The target is a methylated-DNA–[protein]-cysteine S-methyltransferase from Micromonosporaceae.

Target sequence: MMRHSTMDTPAGAFTAVVSDGGAVRAAGFTTDVGGLLRLVHPELAGETRPVADLGAVSAAVRCYLDGDLAALDEVPVEQRTGGAFMAHAWQVMREIKPGAPVTYTQFAELAGRPAAVRAAAAACARNPVALFVPCHRVLRIDGTLGGYRWGLDVKAWLLEHERH

Starting binder sequence: SEERREALIELMRELIEELLEIIKKNADDEEKEDYREMFLDDDDPDPIVLLEDFIIVMDDAADNGELDEETYAEFRARAEAILRELRELEAQ

Co-folded model of the target and the binder:
């Protein structure tokens, strides 16, 4: 059975959902667990129960918020998609360093399909695991934020927090 | 011909709009608007690249349970037929 916990952050309430083994399957800046679960692939979906804390996962988030920007790097994430491009794009997204955001075009290049800017943007929009898979680090070429499922104010806060 | 290419682009846009209407049933308003901006608001897209990108999104949506198998098969076949013909026109 999955477990979930919500914590307050300077950017708002943040909820994460973990598997029985402790891998993050969904995360977002929301208190709406049902909405978050709808982002999870059906083979990974299921019942979840609330807990006060997710242990190492919650501790890593607190470390990140306290300024240890690399604290989330080793948190296990479990995502599923039917396509090789989408799966690779999410893996590459985790390699985008805090403080070093990229454009959607640069992200498409990193994901191995330089022309596939719309598919790269879709990978950001369809990402079920906010923060741990850092779609907030992908921006428009003109420096504007683009989109973010959890709100542009949250995206701006995360980017500023990650600035050295 | 240029006339045939324009007709294929219109078929492509109709296909995309139809699929987005189906996906809208399961998405919030912000997500729906992102998809329309992504695929329909571009001034002068390369139609082969756009359709290839759209197929990637369609395949993921189907795998994620957002499309039933019959709907997916219909849309996938239509997309592949348009893509095949666009590629043939470019080879001329």
């Amino acid at each position: 059975m999955m477990r979930h916990s919500t914590m307050d952050t300077p950017a708002g309430a943040f909820t994460a959902v973990v598997s029985d083994g402790g891998a993050v399957r969904a995360a977002g800046f929301t208190t709406d667990v049902g909405g978050l679960l709808r982002l999870v692939h059906p083979e990974l979906a299921g019942e979840t129960r609330p807990v006060a804390d997710l242990g190492a996962v919650s501790a890593a988030v607190r470390c990140y918020l306290d300024g240890d920007l690399a604290a989330l790097d080793e948190v296990p994430v479990e995502q599923r998609t039917g396509g090789a491009f989408m799966a690779h794009a999410w893996q590459v997204m985790r390699e985008i360093k805090p403080g070093a955001p990229v454009t959607y075009t640069q992200f498409a290049e990193l994901a191995g399909r330089p022309a596939a800017v719309r598919a790269a943007a879709a990978a950001c929009a369809r990402n079920p695991v906010a923060l741990f898979v850092p779609c907030h680090r992908v921006l428009r070429i003109d420096g504007t934020l683009g989109g973010y499922r959890w709100g542009l104010d949250v995206k701006a806060w995360l980017l500023e927090h990650e600035r050295h | 011909s240029e006339e045939r290419r324009e007709a294929l682009i219109e078929l492509m846009r109709e296909l995309i709009e139809e699929l987005l209407e189906i996906i809208k049933k399961n998405a919030d308003d912000e997500e729906k608007e992102d998809y329309r901006e992504m695929f329909l608001d571009d001034d002068d897209p390369d139609p082969i690249v756009l359709l290839e990108d759209f197929i990637i999104v369609m395949d993921d949506a189907a795998d994620n349970g957002e499309l039933d198998e019959e709907t997916y098969a219909e849309f996938r076949a239509r997309a592949e037929a348009i893509l095949r013909e666009l590629r043939e026109l470019e080879a001329q």

Every structure and every effect on binding described here comes from a structure prediction model's scoring of the interface; nothing was measured in the laboratory.

What does Asp60 to Ser do to binding, when introduced in the third helix of the starting binder, the first parent sequence?

Prediction: It weakens binding severely, so the parent sequence stays as it was. In the parent, the binder's Asp60 hydrogen-bonds to target Thr81, packs against target Met86 and forms a salt bridge with target Arg126. With Ser60 the model finds no placement it trusts, so no new contacts can be read. A likely reason is charge: serine is polar but neutral, and cannot pair with Arg126 as aspartate does.

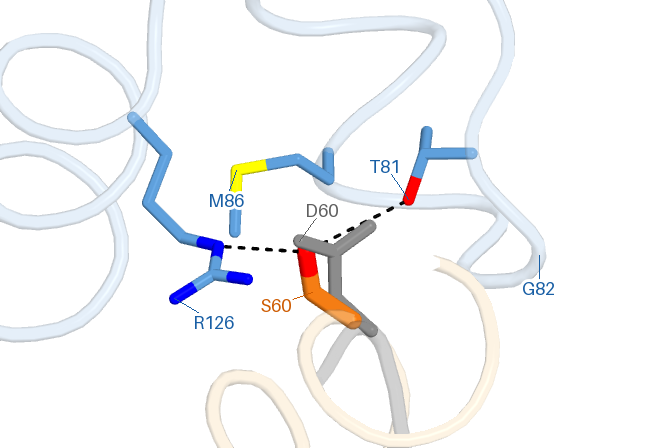
Close-up of Asp60 to Ser, with the old side chain in gray, the new one in orange, and target residues Thr81, Gly82, Met86 and Arg126 in blue. Dashes in these pictures mark polar contacts in a single prediction; the text follows the consensus of the predictions, so the two can differ.

So if I introduce Ala61 to Val, one position along the same helix, does binding go down?

Prediction: No, it goes up, and this mutant becomes the parent sequence. Ala61 makes only marginal contact with target Arg126, whereas Val61 packs against it. Elsewhere, the binder's Glu31 gains a salt bridge with the same arginine. Valine's larger nonpolar side chain probably fills space that alanine leaves open beside Arg126.

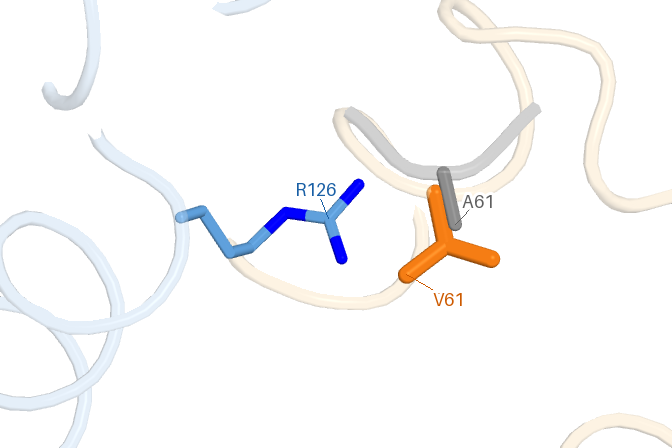
Close-up of Ala61 to Val beside target Arg126.

Verdict on Phe39 to Arg, in the binder's second helix?

Prediction: Detrimental; binding is weaker, and the substitution is dropped. Phe39 packs against target Arg118. Arg39 keeps only a hydrogen bond from its own backbone to that residue. Binder residues Glu30 and Asp34 pick up some packing, but Glu31 loses its salt bridge with target Arg126, Met38 its packing on target Ala121, and Asp42 its salt bridge with Arg118. The probable problem is like charge: an arginine is a poor neighbor for Arg118.

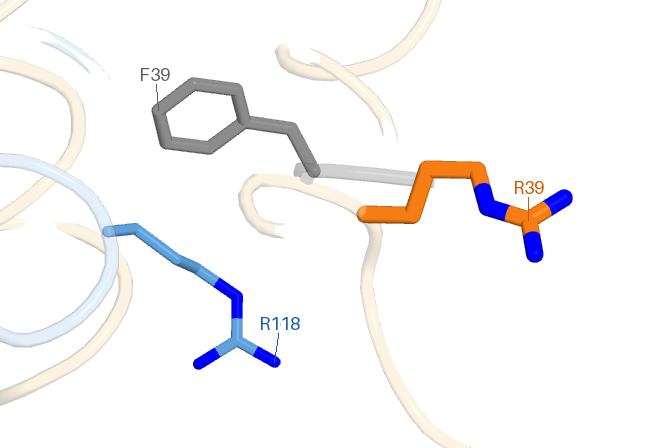
Close-up of Phe39 to Arg, with target Arg118.

Rate Asp42 to Arg, in the loop after the second helix: helps, hurts, or neutral?

Prediction: Hurts, and badly; the parent sequence is unchanged. Asp42 forms a salt bridge with target Arg118. Once it is arginine, the model gives no reliable pose, so the replacement's contacts are unknown. The substitution turns an attractive pair of opposite charges into two positive ones, which plausibly accounts for the fall.

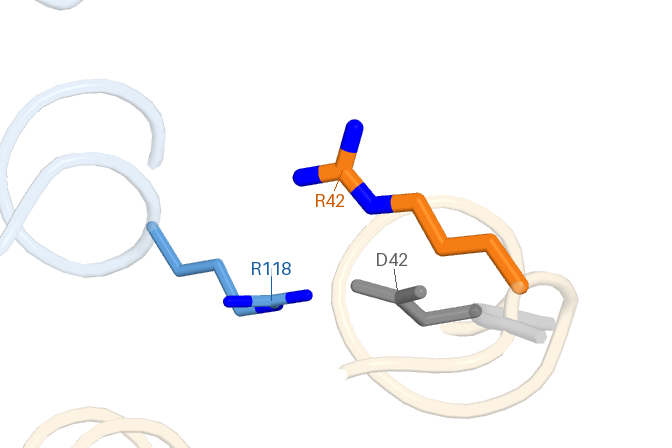
Close-up of Asp42 to Arg, with target Arg118.

Is Met38 to Ile, in the second helix, harmful or helpful to the complex with the target?

Prediction: Helpful; binding improves, and Ile38 enters the parent sequence. Met38 packs on target Ala121 and Ala122, while its backbone hydrogen-bonds to target Arg118. Ile38 keeps the backbone bond and packs on Arg118 and Ala121, and the binder's Tyr35 now packs on target Arg126. Both side chains are nonpolar and suit this alanine-lined surface, but the contacts do not clearly show why isoleucine does better.

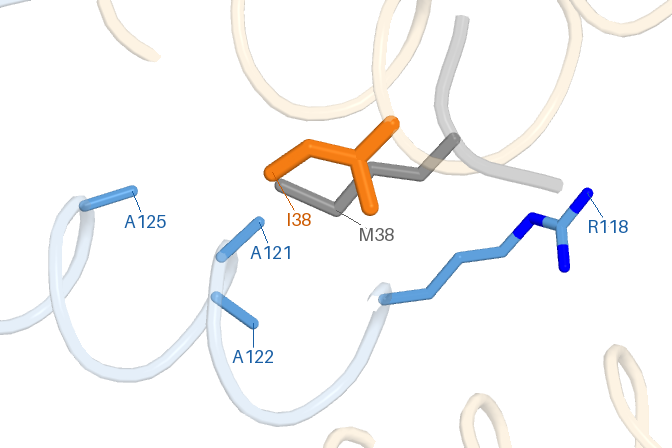
Close-up of Met38 to Ile, with target residues Arg118, Ala121, Ala122 and Ala125.

What does Asp42 to Arg do to binding when it is tried again, now alongside Ile38?

Prediction: It weakens binding severely once more, and Asp42 is kept. This time the new contacts can be read. The salt bridge between Asp42 and target Arg118 is gone, and Arg42 only grazes that residue. The binder's Asp44 steps in, packing on Arg118 and forming a salt bridge with it, yet the prediction remains poor. Like charges at position 42 are again the likeliest explanation.

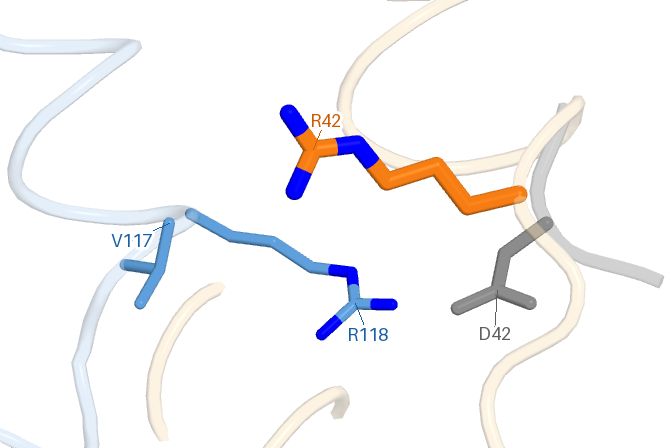
Close-up of Asp42 to Arg in the Ile38 background, with target residues Val117 and Arg118.

So if I introduce Glu30 to Gln in the second helix, together with Val49 to Ala and Asn64 to Tyr in the third, does binding go down?

Prediction: No, it goes up, and all three substitutions join the parent sequence. Gln30 and Ala49 touch the target as lightly as the residues they replace, near target Arg149 and Ala115 respectively. Position 64 changes most: Asn64 has only slight contacts, while Tyr64 packs on target His41 and Pro42 and its side chain hydrogen-bonds to the backbone of target Arg80. The binder's Asp60 also gains a hydrogen bond to the backbone of target Gly82, though Glu66 loses its salt bridge with target Arg126. Tyrosine's large aromatic surface may explain the gain, but the three substitutions were not separated.

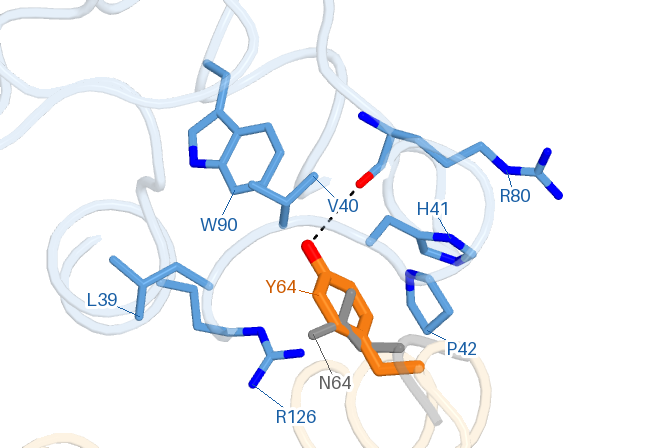
Close-up of Asn64 to Tyr, with target residues Leu39, Val40, His41, Pro42, Arg80, Trp90 and Arg126.

Verdict on Asp53 to Gly, in the third helix?

Prediction: Detrimental; binding weakens, and Asp53 stays. Asp53 packs on target Ala116, Arg118 and Ala119, and its side chain hydrogen-bonds to the backbone of Arg118 and Ala119. Gly53 retains only a faint contact with Ala119. Glycine has no side chain with which to pack or hydrogen-bond, which fits the loss.

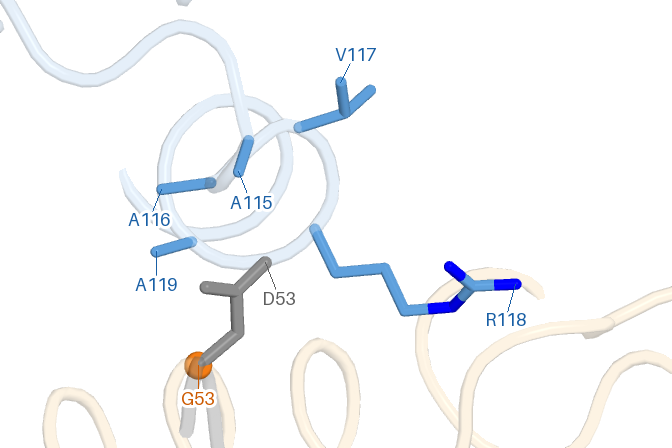
Close-up of Asp53 to Gly, with target residues Ala115, Ala116, Val117, Arg118 and Ala119.

Rate Leu50 to Val, also in the third helix: helps, hurts, or neutral?

Prediction: Neutral; binding is about the same, and the parent sequence keeps Leu50. Leucine and valine both pack on target Arg118. They are both nonpolar and differ little in size, so a similar result is unsurprising.

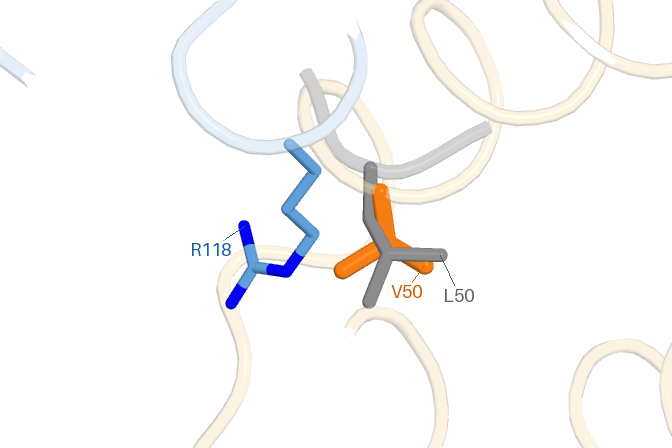
Close-up of Leu50 to Val, with target Arg118.

Is the trio Tyr35 to Glu, Ile38 to Leu and Tyr64 to Arg harmful or helpful to the complex with the target?

Prediction: Harmful, by a wide margin; none of the three is retained. Tyr35 hydrogen-bonds to and packs on target Arg126, and Glu35 replaces this with a salt bridge. Leu38 reproduces the contacts of Ile38. Tyr64, however, gives up its packing on target His41 and Pro42 and its bond to the Arg80 backbone. Arg64 hydrogen-bonds instead to the backbone of target Arg38 and Leu39, and sits close to the like-charged Arg126. The binder's Glu37 also loses its salt bridge with target Arg140. Repulsion at position 64 may contribute, but this mutant cannot assign the blame to one substitution.

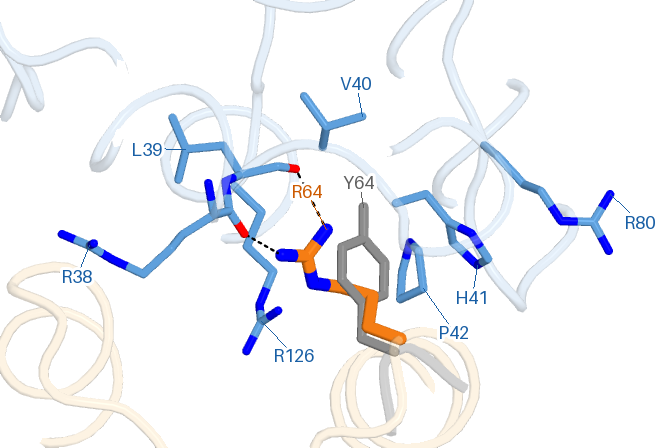
Close-up of Tyr64 to Arg, with target residues Arg38, Leu39, Val40, His41, Pro42, Arg80 and Arg126.

What does Asp53 to Ser do to binding?

Prediction: Nothing notable; binding holds steady, and the parent sequence still carries Asp53. Ser53 gives up the packing on target Ala116 and the bond to the Arg118 backbone. It still packs on Arg118 and Ala119, and its side chain still hydrogen-bonds to the Ala119 backbone. A small polar side chain seems to be enough here, even without a charge.

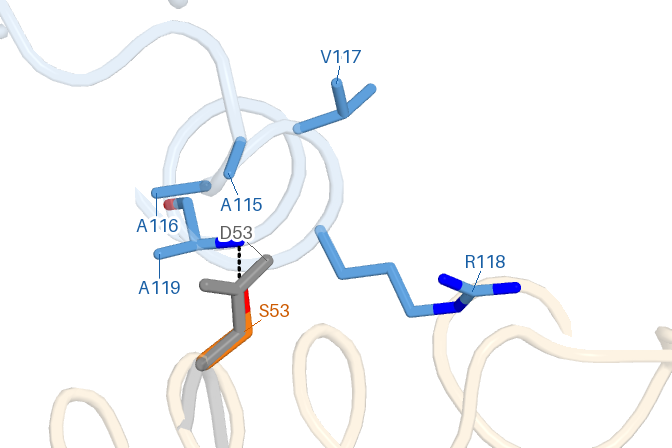
Close-up of Asp53 to Ser, with target residues Ala115, Ala116, Val117, Arg118 and Ala119.

So if I introduce Leu50 to Asp, Asp63 to Ser and Tyr64 to Ser together in the third helix, does binding go down?

Prediction: Yes, it drops steeply, and the parent sequence is left alone. Asp50 still packs on target Arg118 and even adds a salt bridge with it. Asp63 hydrogen-bonds through its side chain to target His41 and to the Gly82 backbone, and packs on Gly82. Ser63 keeps the Gly82 bond but reaches His41 only through its own backbone. Ser64 barely contacts the target, losing the packing on His41 and Pro42 and the bond to the Arg80 backbone that Tyr64 makes. The binder's Glu66 gains a salt bridge with target Arg126, which does not rescue the mutant. The loss of tyrosine's bulk is one plausible cause, but the three effects remain entangled.

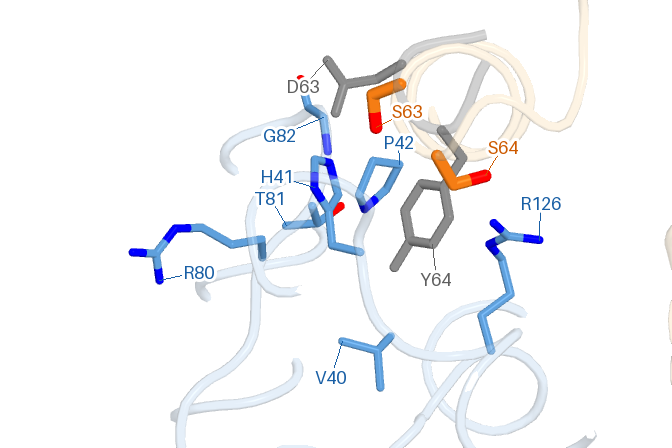
Close-up of Tyr64 to Ser and Asp63 to Ser, with target residues Val40, His41, Pro42, Arg80, Thr81, Gly82 and Arg126.

Verdict on Asp53 to Ile, Asp60 to Glu and Tyr64 to Trp, combined in the third helix?

Prediction: Detrimental, and heavily so; all three are rejected. The parent's Asp53 packs on and bonds to the stretch from target Ala116 to Ala119, Asp60 engages Thr81, Gly82, Met86 and Arg126, and Tyr64 holds His41, Pro42 and the Arg80 backbone. The mutant has no dependable pose, so the fate of these contacts is unknown. Isoleucine cannot make the side-chain hydrogen bonds of Asp53, which may matter, but no single substitution can be held responsible.

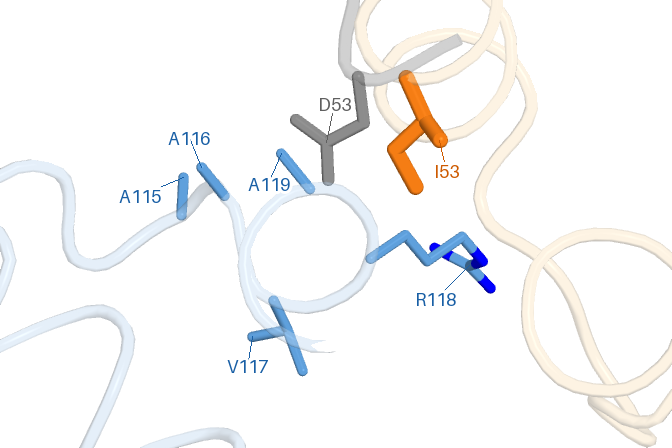
Close-up of Asp53 to Ile, laid onto the earlier design's pose, with target residues Ala115, Ala116, Val117, Arg118 and Ala119.

Rate Tyr35 to Leu, in the second helix: helps, hurts, or neutral?

Prediction: Helps; binding improves, and Leu35 is carried forward in the parent sequence. Tyr35 hydrogen-bonds to and packs on target Arg126, whereas Leu35 packs on target Ala122. Around it, the binder's Asp28 and Gln30 now pack on target Arg149, and Glu31 packs on Arg126. Asp60 loses its bond to the Gly82 backbone. A nonpolar leucine is a natural match for an alanine, which may outweigh the lost hydrogen bond.

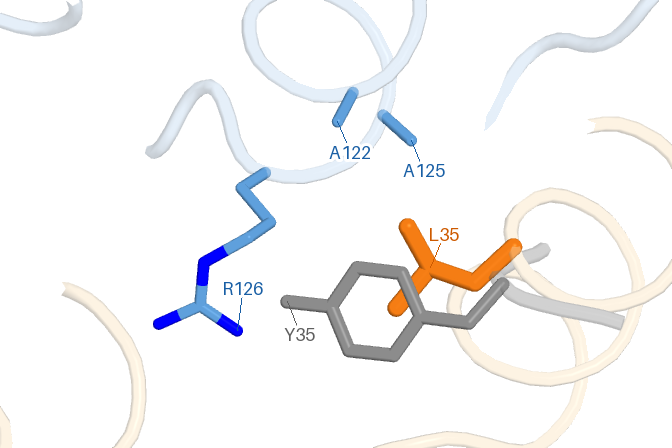
Close-up of Tyr35 to Leu, with target residues Ala122, Ala125 and Arg126.

Is Asp53 to Glu harmful or helpful to the complex with the target?

Prediction: Neither; it is roughly neutral, and Asp53 remains. Glu53 keeps all the contacts of Asp53 and adds a hydrogen bond to the target Val117 backbone and a salt bridge with target Arg118. The binder's Tyr64 also packs on target Trp90. Against this, Ile38 loses its backbone bond to Arg118, and Ile56 its packing on target Ala119. These gains and losses may cancel, leaving the same acidic character at position 53.

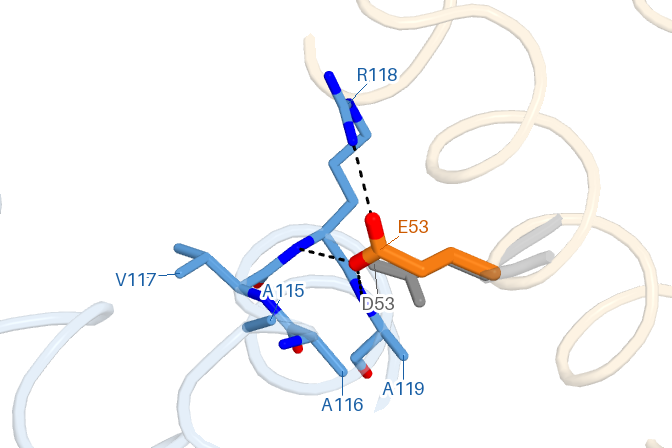
Close-up of Asp53 to Glu, with target residues Ala115, Ala116, Val117, Arg118 and Ala119.

What does Tyr64 to Met do to binding?

Prediction: Nothing notable; binding holds steady, and the parent sequence retains Tyr64. Tyrosine packs on target His41 and hydrogen-bonds to the Arg80 backbone. Met64 gives up that bond but packs on target Leu39, His41 and Pro42. The binder's Asp34 also gains packing on target Gly147 and a hydrogen bond to the Tyr148 backbone. Broader nonpolar packing probably compensates for the missing hydrogen bond.

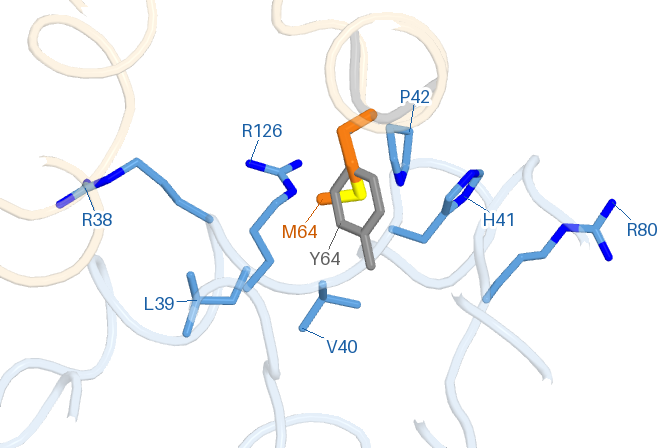
Close-up of Tyr64 to Met, with target residues Arg38, Leu39, Val40, His41, Pro42, Arg80 and Arg126.

So if I introduce Val61 to Ile, does binding go down?

Prediction: No, it holds steady, and Val61 stays in the parent sequence. In this background Val61 only brushes target Arg126, and Ile61 does the same. The binder's Val57 gains packing on target Ala122, with no clear benefit. The extra nonpolar bulk of isoleucine apparently finds little more to touch.

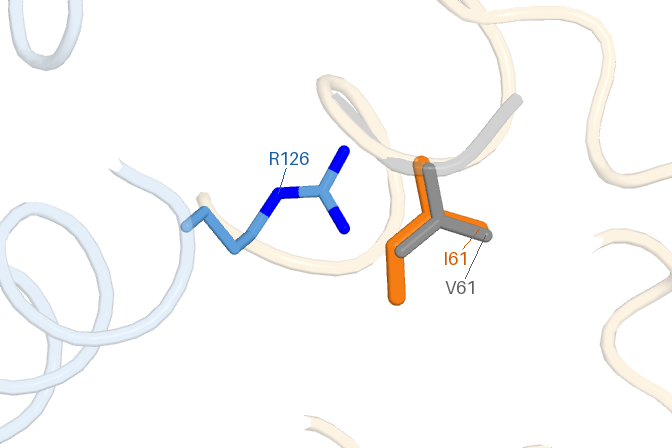
Close-up of Val61 to Ile, with target Arg126.

Verdict on Asp53 to Ala?

Prediction: Detrimental; binding is weaker, and Asp53 is kept. Ala53 still packs on target Arg118 and Ala119, but loses the packing on Ala116 and both side-chain hydrogen bonds to the target backbone. The binder's Ile56 also loses its packing on Ala119. Alanine's nonpolar side chain cannot form hydrogen bonds, the likely weakness here.

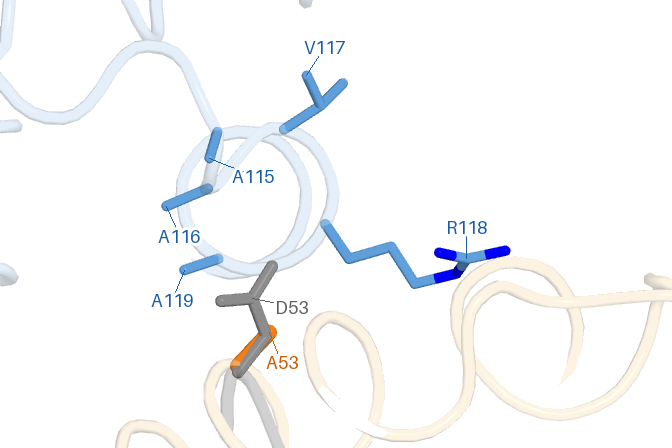
Close-up of Asp53 to Ala, with target residues Ala115, Ala116, Val117, Arg118 and Ala119.

The best design overall is the parent sequence established by Tyr35 to Leu. It also carries Glu30 to Gln, Met38 to Ile, Val49 to Ala, Ala61 to Val and Asn64 to Tyr, and is predicted to bind far better than the starting design.

Final binder sequence: SEERREALIELMRELIEELLEIIKKNADDQEKEDLREIFLDDDDPDPIALLEDFIIVMDDVADYGELDEETYAEFRARAEAILRELRELEAQ

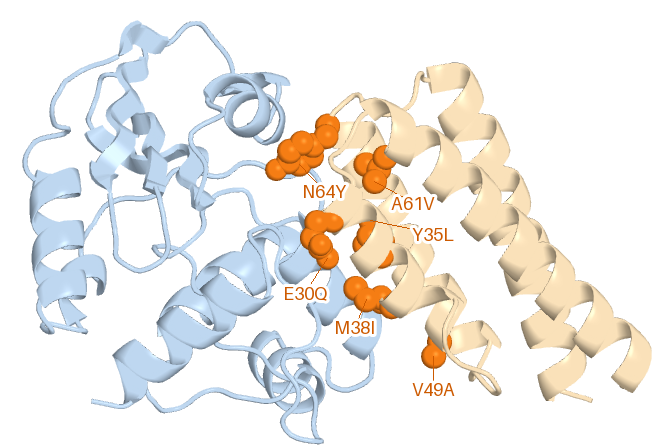
The whole final complex, with the target in pale blue, the binder in pale orange, and the side chains that differ from the start shown as orange spheres.

Taken together, the predictions favor a binder that answers this target's arginines with acids and its alanines with nonpolar side chains. Position 42 calls for an acid facing target Arg118; arginine there fails badly in both backgrounds. Phe39 packs on the same arginine and should not become arginine either. Position 60 favors aspartate, which meets Arg126, Thr81 and Met86. Serine alone is very costly there, while glutamate was seen only in a failing combination.

Position 53 needs a side chain that can hydrogen-bond to the target backbone around Ala119. Aspartate, glutamate and serine are predicted to serve about equally well, glycine and alanine are worse, and isoleucine appeared only within a failing trio. Positions 35 and 38 face the alanine-lined surface and favor leucine and isoleucine respectively. Position 50 tolerates leucine or valine beside Arg118. Position 61 gains from valine over alanine, but nothing further from isoleucine.

Position 64 favors a large side chain that packs around His41: tyrosine and methionine perform alike. Arginine, serine and tryptophan there all belonged to mutants that failed badly alongside other substitutions, so their own cost is uncertain. The same caution covers Ser63, though Asp63 keeps its contacts with His41 and Gly82 in the final design. Above all, avoid placing positive charge against Arg118, and do not assume that one added salt bridge will make up for contacts lost elsewhere.